# Tuning a minibinder against the thioesterase PaaI

The target is PaaI, a bacterial hydroxyphenylacetyl-CoA thioesterase. The site combines an exposed β-strand edge with a neighbouring helical surface, and a 63-residue minibinder meets it with a strand and a helix of its own.

Target sequence: MFDRDTASKALGIELLDAGNGEATLRMRVTGDMLNGHAMTHGGYVFMLADTAFACACNSHGPVTVAAGADISFVRPTKAGDVLMAYAKERVTRGRSGLYDVTVTCEGDVVAEFRGRSRTIGERAS

Starting binder: DDDVIENDDYRAVRDRDADGQPVIYVINLRTDETVTVVINAEIDDEEFRVFALLLLRRYGFLR

Structure prediction before any mutation:
């Protein structure tokens, strides 16, 4: 799944580990990601968290998509920051799943994300 | 419309949910399926454009 995600790779998102409903990803903030106040646009932090969520929920094999998400930005980040995303499955029931992603910088929380997943098909491979 | 950005396949809409929370709805124009993204911060025009383009370009509903 992540191997074919050229858009995430173009942002510098790296998959470090995934399996058993969990995933760990990393992304360095570049100057191209900054708003006019030299702080990271929230959309980029979201894309890191969302990619981590996707890796975690698809780690079981069956094709699984986002049904919805929420994100809370805890503090700003800047160019040069290395962001870590830790996705963890909280509960699954039938075709639905709930996943939390914590995004950190130097161990401090910068965002919290919750994704709702929906399994829509059989395992692709 | 400053609150709507779309391409041929998807529409991103900046709005508020029933509790007043800022949201972006991502609507698949082929199926009418909607993914709701709830955000804990006010989303100004610049942030919305960046957020929406990232959402529409990469994964809308097609993960």
């Amino acid at each position: 799944m992540f191997d074919r995600d050229t858009a995430s790779k173009a942002l510098g998102i790296e998959l470090l580990d995934a399996g058993n409903g969990e995933a760990t990803l990393r992304m360095r903030v570049t100057g191209d990601m900054l708003n006019g106040h030299a702080m990271t646009h929230g959309g980029y932090v979201f894309m890191l968290a969302d990619t981590a969520f996707a890796c975690a929920c698809n780690s079981h094999g069956p094709v699984t998509v986002a049904a919805g998400a929420d994100i809370s930005f805890v503090r700003p980040t800047k160019a040069g920051d290395v962001l870590m995303a830790y996705a963890k499955e909280r509960v699954t029931r039938g075709r639905s799943g709930l996943y939390d992603v914590t995004v950190t910088c130097e161990g401090d929380v910068v965002a919290e994300f919750r994704g709702r997943s929906r399994t829509i098909g059989e395992r692709a491979s | 419309d400053d609150d709507v950005i779309e391409n041929d396949d998807y529409r991103a809409v900046r709005d508020r949910d029933a509790d007043g929370q800022p949201v972006i709805y991502v609507i698949n124009l082929r199926t009418d399926e909607t993914v709701t993204v709830v955000i804990n911060a006010e989303i100004d025009d610049e942030e919305f454009r960046v957020f929406a383009l990232l959402l529409l370009r990469r994964y809308g509903f097609l993960r």

All structures and binding effects here are computed, not measured, and may be mistaken. Each trial mutates the best design so far, called the parent. Mutations are always in the binder.

## 1. What do V38T and F51W do?

V38, on the binder's strand, pairs through its backbone with target A69 and I71. F51, on the helix, rests against target G42, G43, F46 and F73.

The pair is expected to enhance affinity and is carried forward. Both residues keep their partners. Tryptophan may better fill the space over the glycines, though threonine, lying beside target D70, could also contribute.

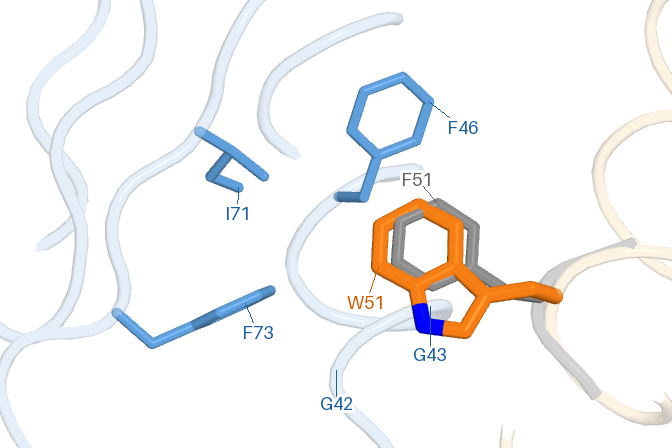
F51W near target G42, G43, F46 and F73, with the old side chain gray, the new one orange and target residues blue. Here and below, any dashes link polar atoms that lie close in one sampled model; the discussion ignores those that don't recur across predictions.

## 2. How do T38I and L54M fare?

T38 lies against target D70, and the helix residue L54 against target G43, Y44 and M47.

The result is a much poorer predicted binder. Both keep their neighbours, but binder I39 and N40 lose contact with target F73, suggesting that the strand's end shifts.

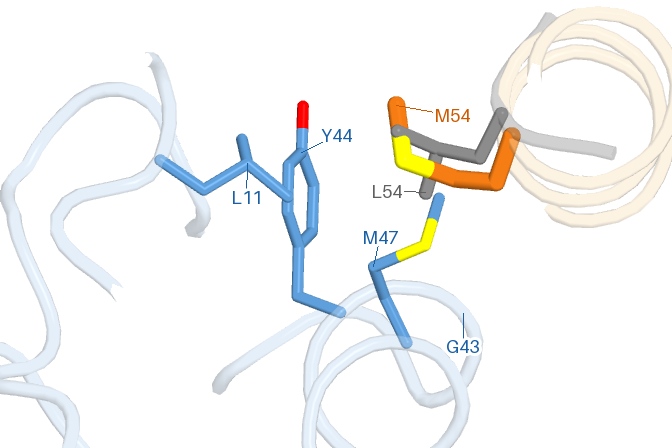
L54M beside target L11, G43, Y44 and M47.

## 3. What about N40S with L54K?

N40, just past the binder's strand, hydrogen bonds to the backbone of target I71 and F73. L54 covers target G43, Y44 and M47.

This is expected to hurt badly. No reliable bound arrangement emerges, so the contacts offer no explanation, although a charge on a largely nonpolar patch could be costly.

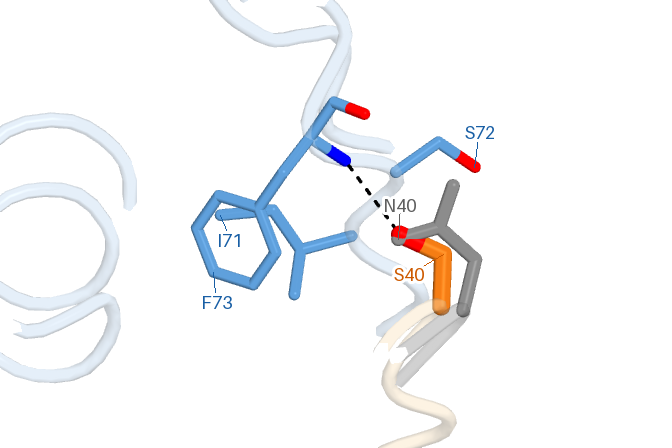
N40S with target I71, S72 and F73.

## 4. What follows from T38R and L54Y?

T38 neighbours the target's acidic D70, while L54 sits against target Y44 and M47.

The design is expected to be a weaker binder. R38 forms a salt bridge with D70 and Y54 hydrogen bonds to target D50, but the ring leaves G43 and Y44. The new polar bonds may not repay that lost packing.

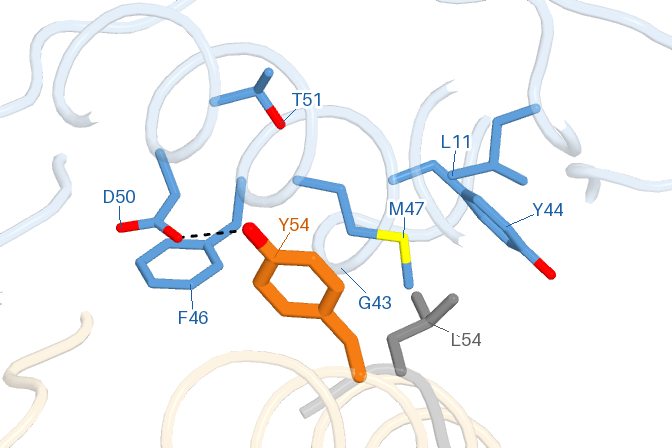
L54Y among target G43, Y44, F46, M47 and D50.

## 5. How does the helix take E47D and L54Q?

Binder E47 hydrogen bonds to and leans on target H41. L54 spans target G43, Y44 and M47.

Together they are expected to reduce affinity sharply. The shorter D47 keeps the hydrogen bond but not the packing, and Q54 touches only Y44. Both probably leave less surface buried.

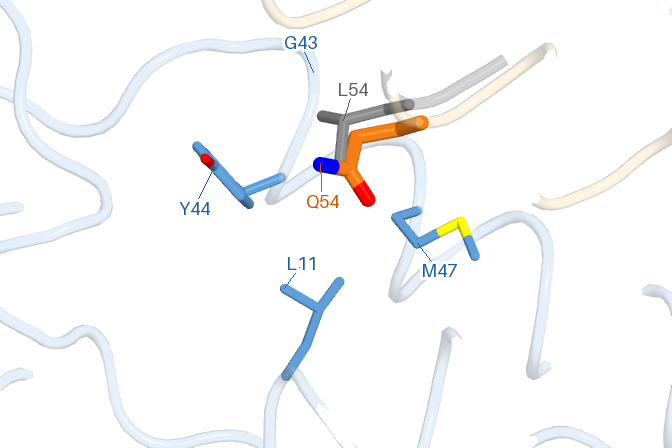
L54Q near target G43, Y44 and M47.

## 6. Do D1S and D17N matter?

Neither D1, at the binder's N-terminus, nor D17, on its second strand, makes lasting contact with the target.

The variant is a better predicted binder and becomes the parent. The new residues also stay clear of the target, so contacts do not explain the gain. Removing negative charge from an acidic binder may play a part.

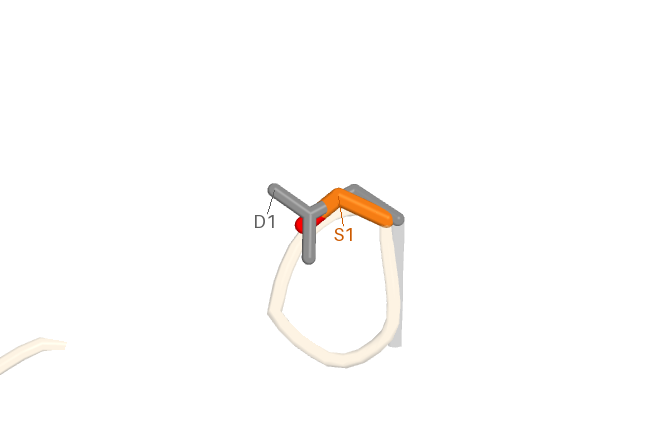
D1S, with no target residue close enough to draw.

## 7. What happens with L55E and R57M?

On the binder's helix, L55 touches target F46 and R57 touches target A7.

The combination is expected to hurt. Both contacts survive, but E55 brings a negative charge close to target D50, and binder R58 loses its hydrogen bond to that residue's backbone. Repulsion is a plausible cause.

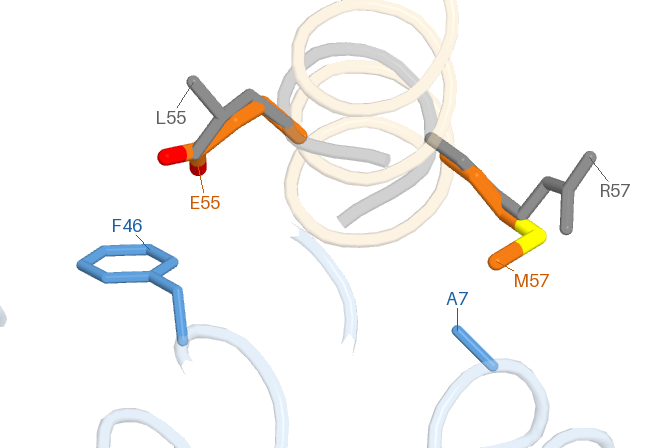
L55E and R57M with target F46 and A7.

## 8. Where do V35E and R57Y lead?

V35, on the binder's strand, only grazes target A66, A67 and G68. R57 rests on target A7.

They are expected to reduce affinity. E35 meets G68 but also approaches target D50, Y57 leaves A7, and binder R58 loses its hydrogen bonds to target S8 and T51. An acid near D50 again looks unwelcome, though the tyrosine may share the blame.

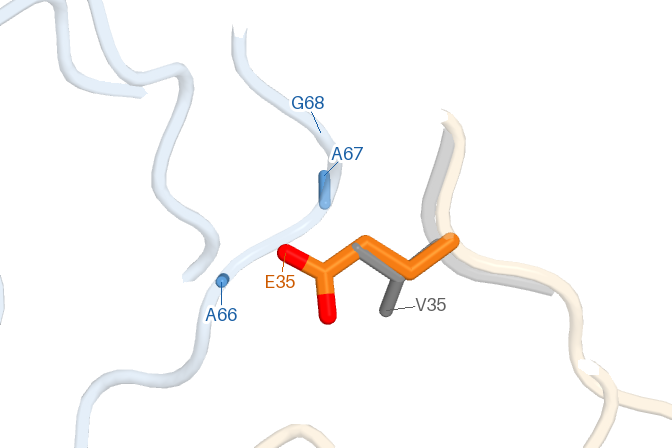
V35E beside target A66, A67 and G68.

## 9. What comes of A12V and F61T?

A12, on the binder's second strand, is away from the interface. F61, in the tail, touches target A7.

This design is expected to be a stronger binder and takes over as parent. Neither new residue contacts the target steadily, while binder E47 regains a hydrogen bond to the backbone of target G42. The benefit may be indirect, through how the binder folds or sits.

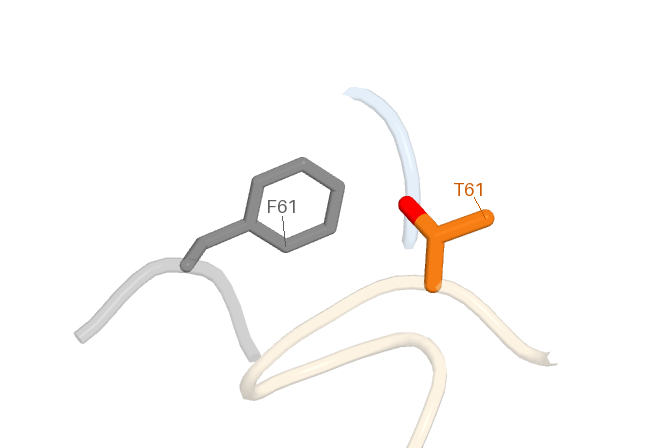
F61T, with the old binder laid onto the new pose and no target residue close enough to draw.

## 10. What is the effect of L54M and R58Y?

L54 now also reaches target L11. R58, on the same helix, forms salt bridges with target D5 and D50 and hydrogen bonds with target S8 and T51.

The pair is expected to reduce affinity greatly. Y58 retains only contact with target M47, and M54 loses target G43. Dismantling the arginine's polar network is probably the larger cost.

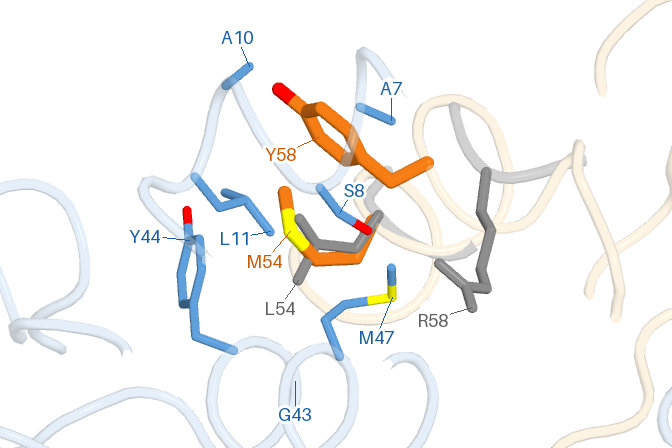
R58Y and L54M near target S8, L11, G43, Y44 and M47.

## 11. How about V50S and R58L?

Binder V50 nestles against target H41 and Y44, while R58 bridges target D5 and D50.

This is a far poorer predicted binder. S50 loses Y44, and L58 touches only target M47. Leucine can mimic arginine's hydrocarbon stem but not its charged tip, which this acidic spot appears to need.

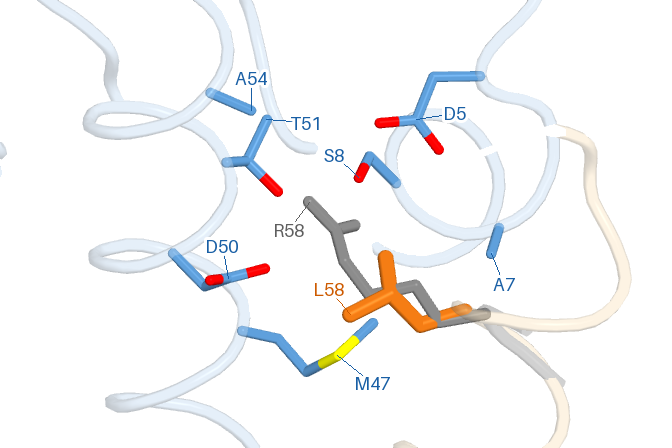
R58L among target D5, S8, M47, D50 and T51.

## 12. What do A41S and L54M bring?

A41, in a binder loop, just brushes target F73. L54 contacts target L11, G43, Y44 and M47.

The changes are expected to hurt. S41 remains at the fringe, while M54 again misses G43. Branched leucine may fit better than flexible methionine, though this is not tested alone.

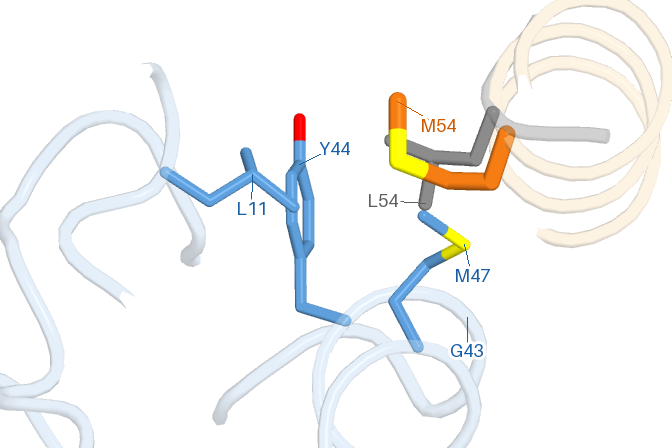
L54M with target L11, G43, Y44 and M47.

## 13. How do L54K and R57E play out?

L54 occupies the patch around target M47, and R57 lies against target A7.

The design is expected to be a much weaker binder. K54 loses target L11 and G43, and E57 hardly reaches A7. Placing lysine's charge among nonpolar groups is a likely penalty.

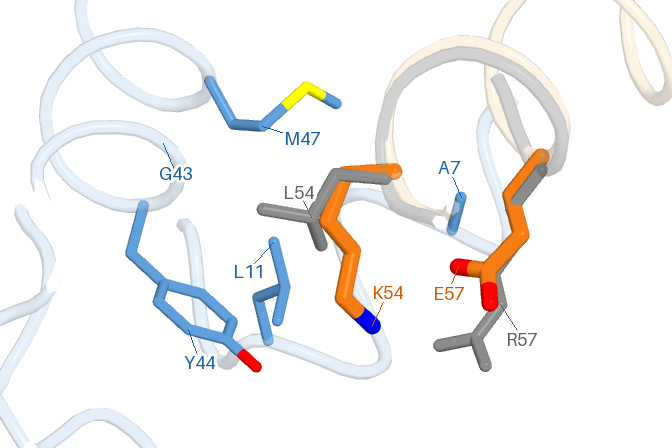
L54K and R57E near target A7, L11, Y44 and M47.

## 14. Do N28D and D44G make a difference?

N28, on the binder's third strand, and D44, in a binder loop, have no persistent target contacts.

Predicted affinity is about unchanged, and the parent stays. Neither replacement engages the target, and the net charge is the same, which may explain the indifference.

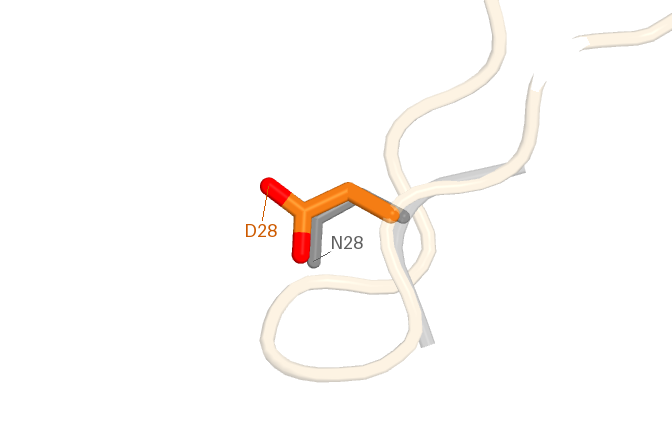
N28D, with no target residue within drawing range.

## 15. What results from T38S and L54R?

In this parent, T38 hydrogen bonds to target D70. L54 covers target L11, G43, Y44 and M47.

These mutations are expected to hurt considerably. S38 keeps the backbone pairing but loses the bond to D70, and R54 loses G43. Arginine probably suits this nonpolar patch as poorly as lysine.

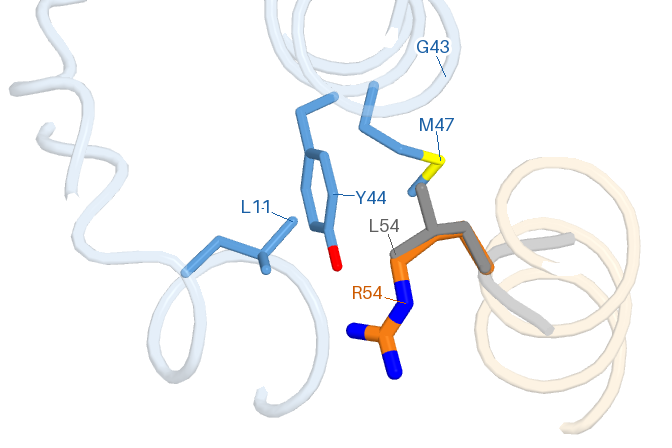
L54R beside target L11, G43, Y44 and M47.

## 16. What happens with I39W and R57L?

I39, on the binder's strand, sits against target I71 and F73. R57 touches target A7.

The outcome is a much poorer predicted binder. W39 keeps the same partners, while L57 lets go of A7. These contacts hardly explain so large a drop, though tryptophan may be too bulky here.

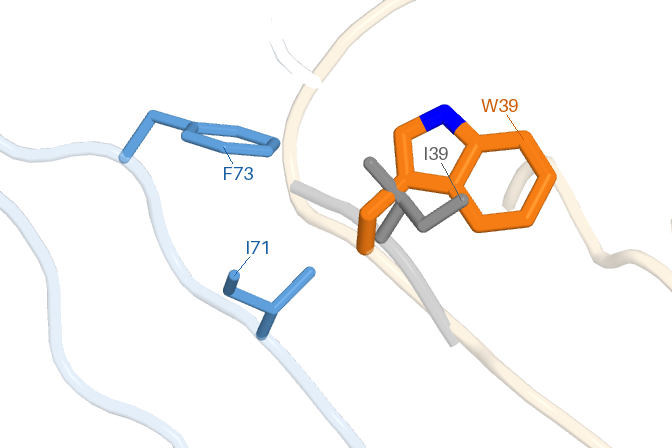
I39W against target I71 and F73.

## 17. How do N40Q and V50Q compare with the parent?

N40 hydrogen bonds to the backbone of target I71 and F73. Binder V50 touches target H41 and Y44.

They are expected to reduce affinity. Q40 loses the bond to F73, perhaps because it is too long, and Q50 trades packing against Y44 for a hydrogen bond.

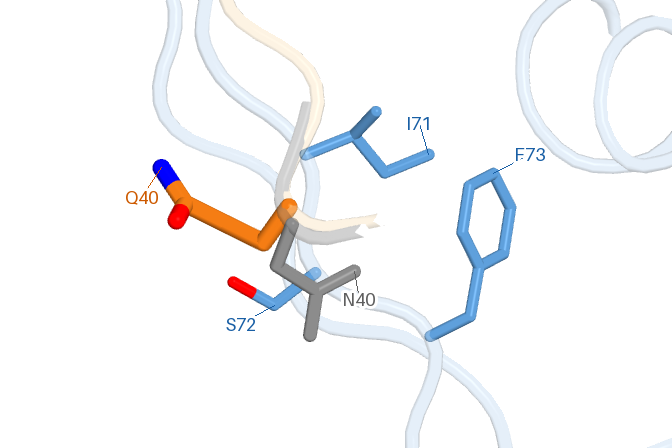
N40Q near target I71, S72 and F73.

## 18. What about N40R and E47F?

N40 reaches the backbone of target F73, while binder E47 hydrogen bonds to target H41 and the G42 backbone.

This variant is expected to be a far weaker binder. R40 gains a salt bridge with target D70 but loses F73. F47 gives up the hydrogen bonds and settles against G42 and F73, apparently crowding out binder W51, which loses both.

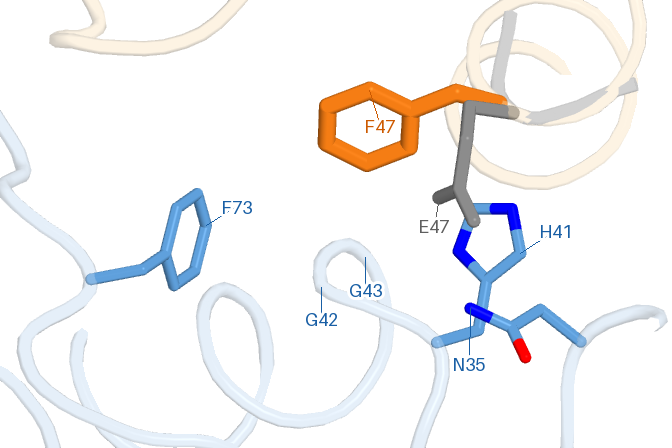
E47F among target H41, G42 and F73.

## 19. What do N40Y and E47H do?

N40 lies along target I71, S72 and F73, and binder E47 holds target H41 and G42.

The pair is expected to reduce affinity steeply. Y40 spreads over target D70 to S72 without bonding to F73, and H47 only skims target N35 and H41. The added aromatic contact seems a poor substitute for the lost hydrogen bonds.

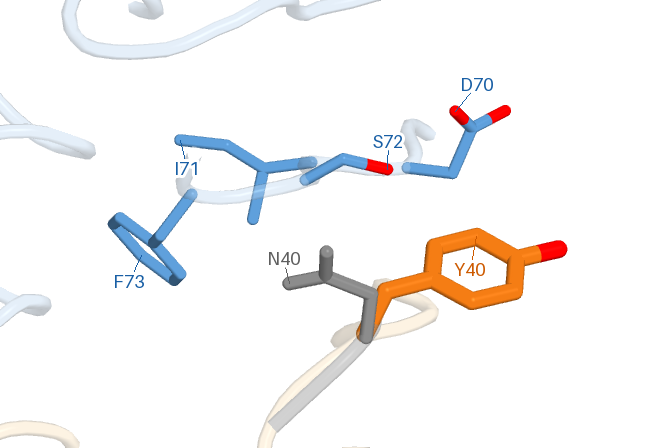
N40Y with target D70, I71, S72 and F73.

## What this target wants

The best design comes from trial 9 and carries D1S, A12V, D17N, V38T, F51W and F61T. It is a far better predicted binder than the start, with a confidently modelled interface.

Final binder: SDDVIENDDYRVVRDRNADGQPVIYVINLRTDETVTVTINAEIDDEEFRVWALLLLRRYGTLR

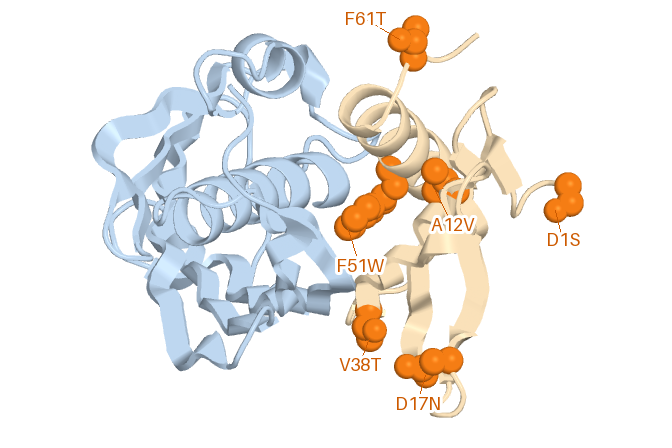
The final complex, with the target pale blue, the binder pale orange and side chains that differ from the start as orange spheres.

Mutations came in pairs, so individual preferences are inferences. Along the strand, the predictions favor backbone pairing of binder T36, T38 and N40 with target A69 and I71. They favor threonine at 38 beside target D70, a moderately sized nonpolar residue at 39, and asparagine at 40 to reach the F73 backbone.

On the binder's helix, they favor glutamate at 47 for target H41 and G42, valine at 50 against target Y44, and a large aromatic at 51 over the target's glycines. Leucine suits 54, on the patch around target M47, and every design replacing it fares worse. Arginine at 58 ties together target D5, S8, D50 and T51.

The predictions argue against charged or polar residues at binder position 54, acids at 35 or 55 near target D50, and bulky rings at 39 or 47. A new salt bridge to target D70 does not rescue a design that gives up these established contacts.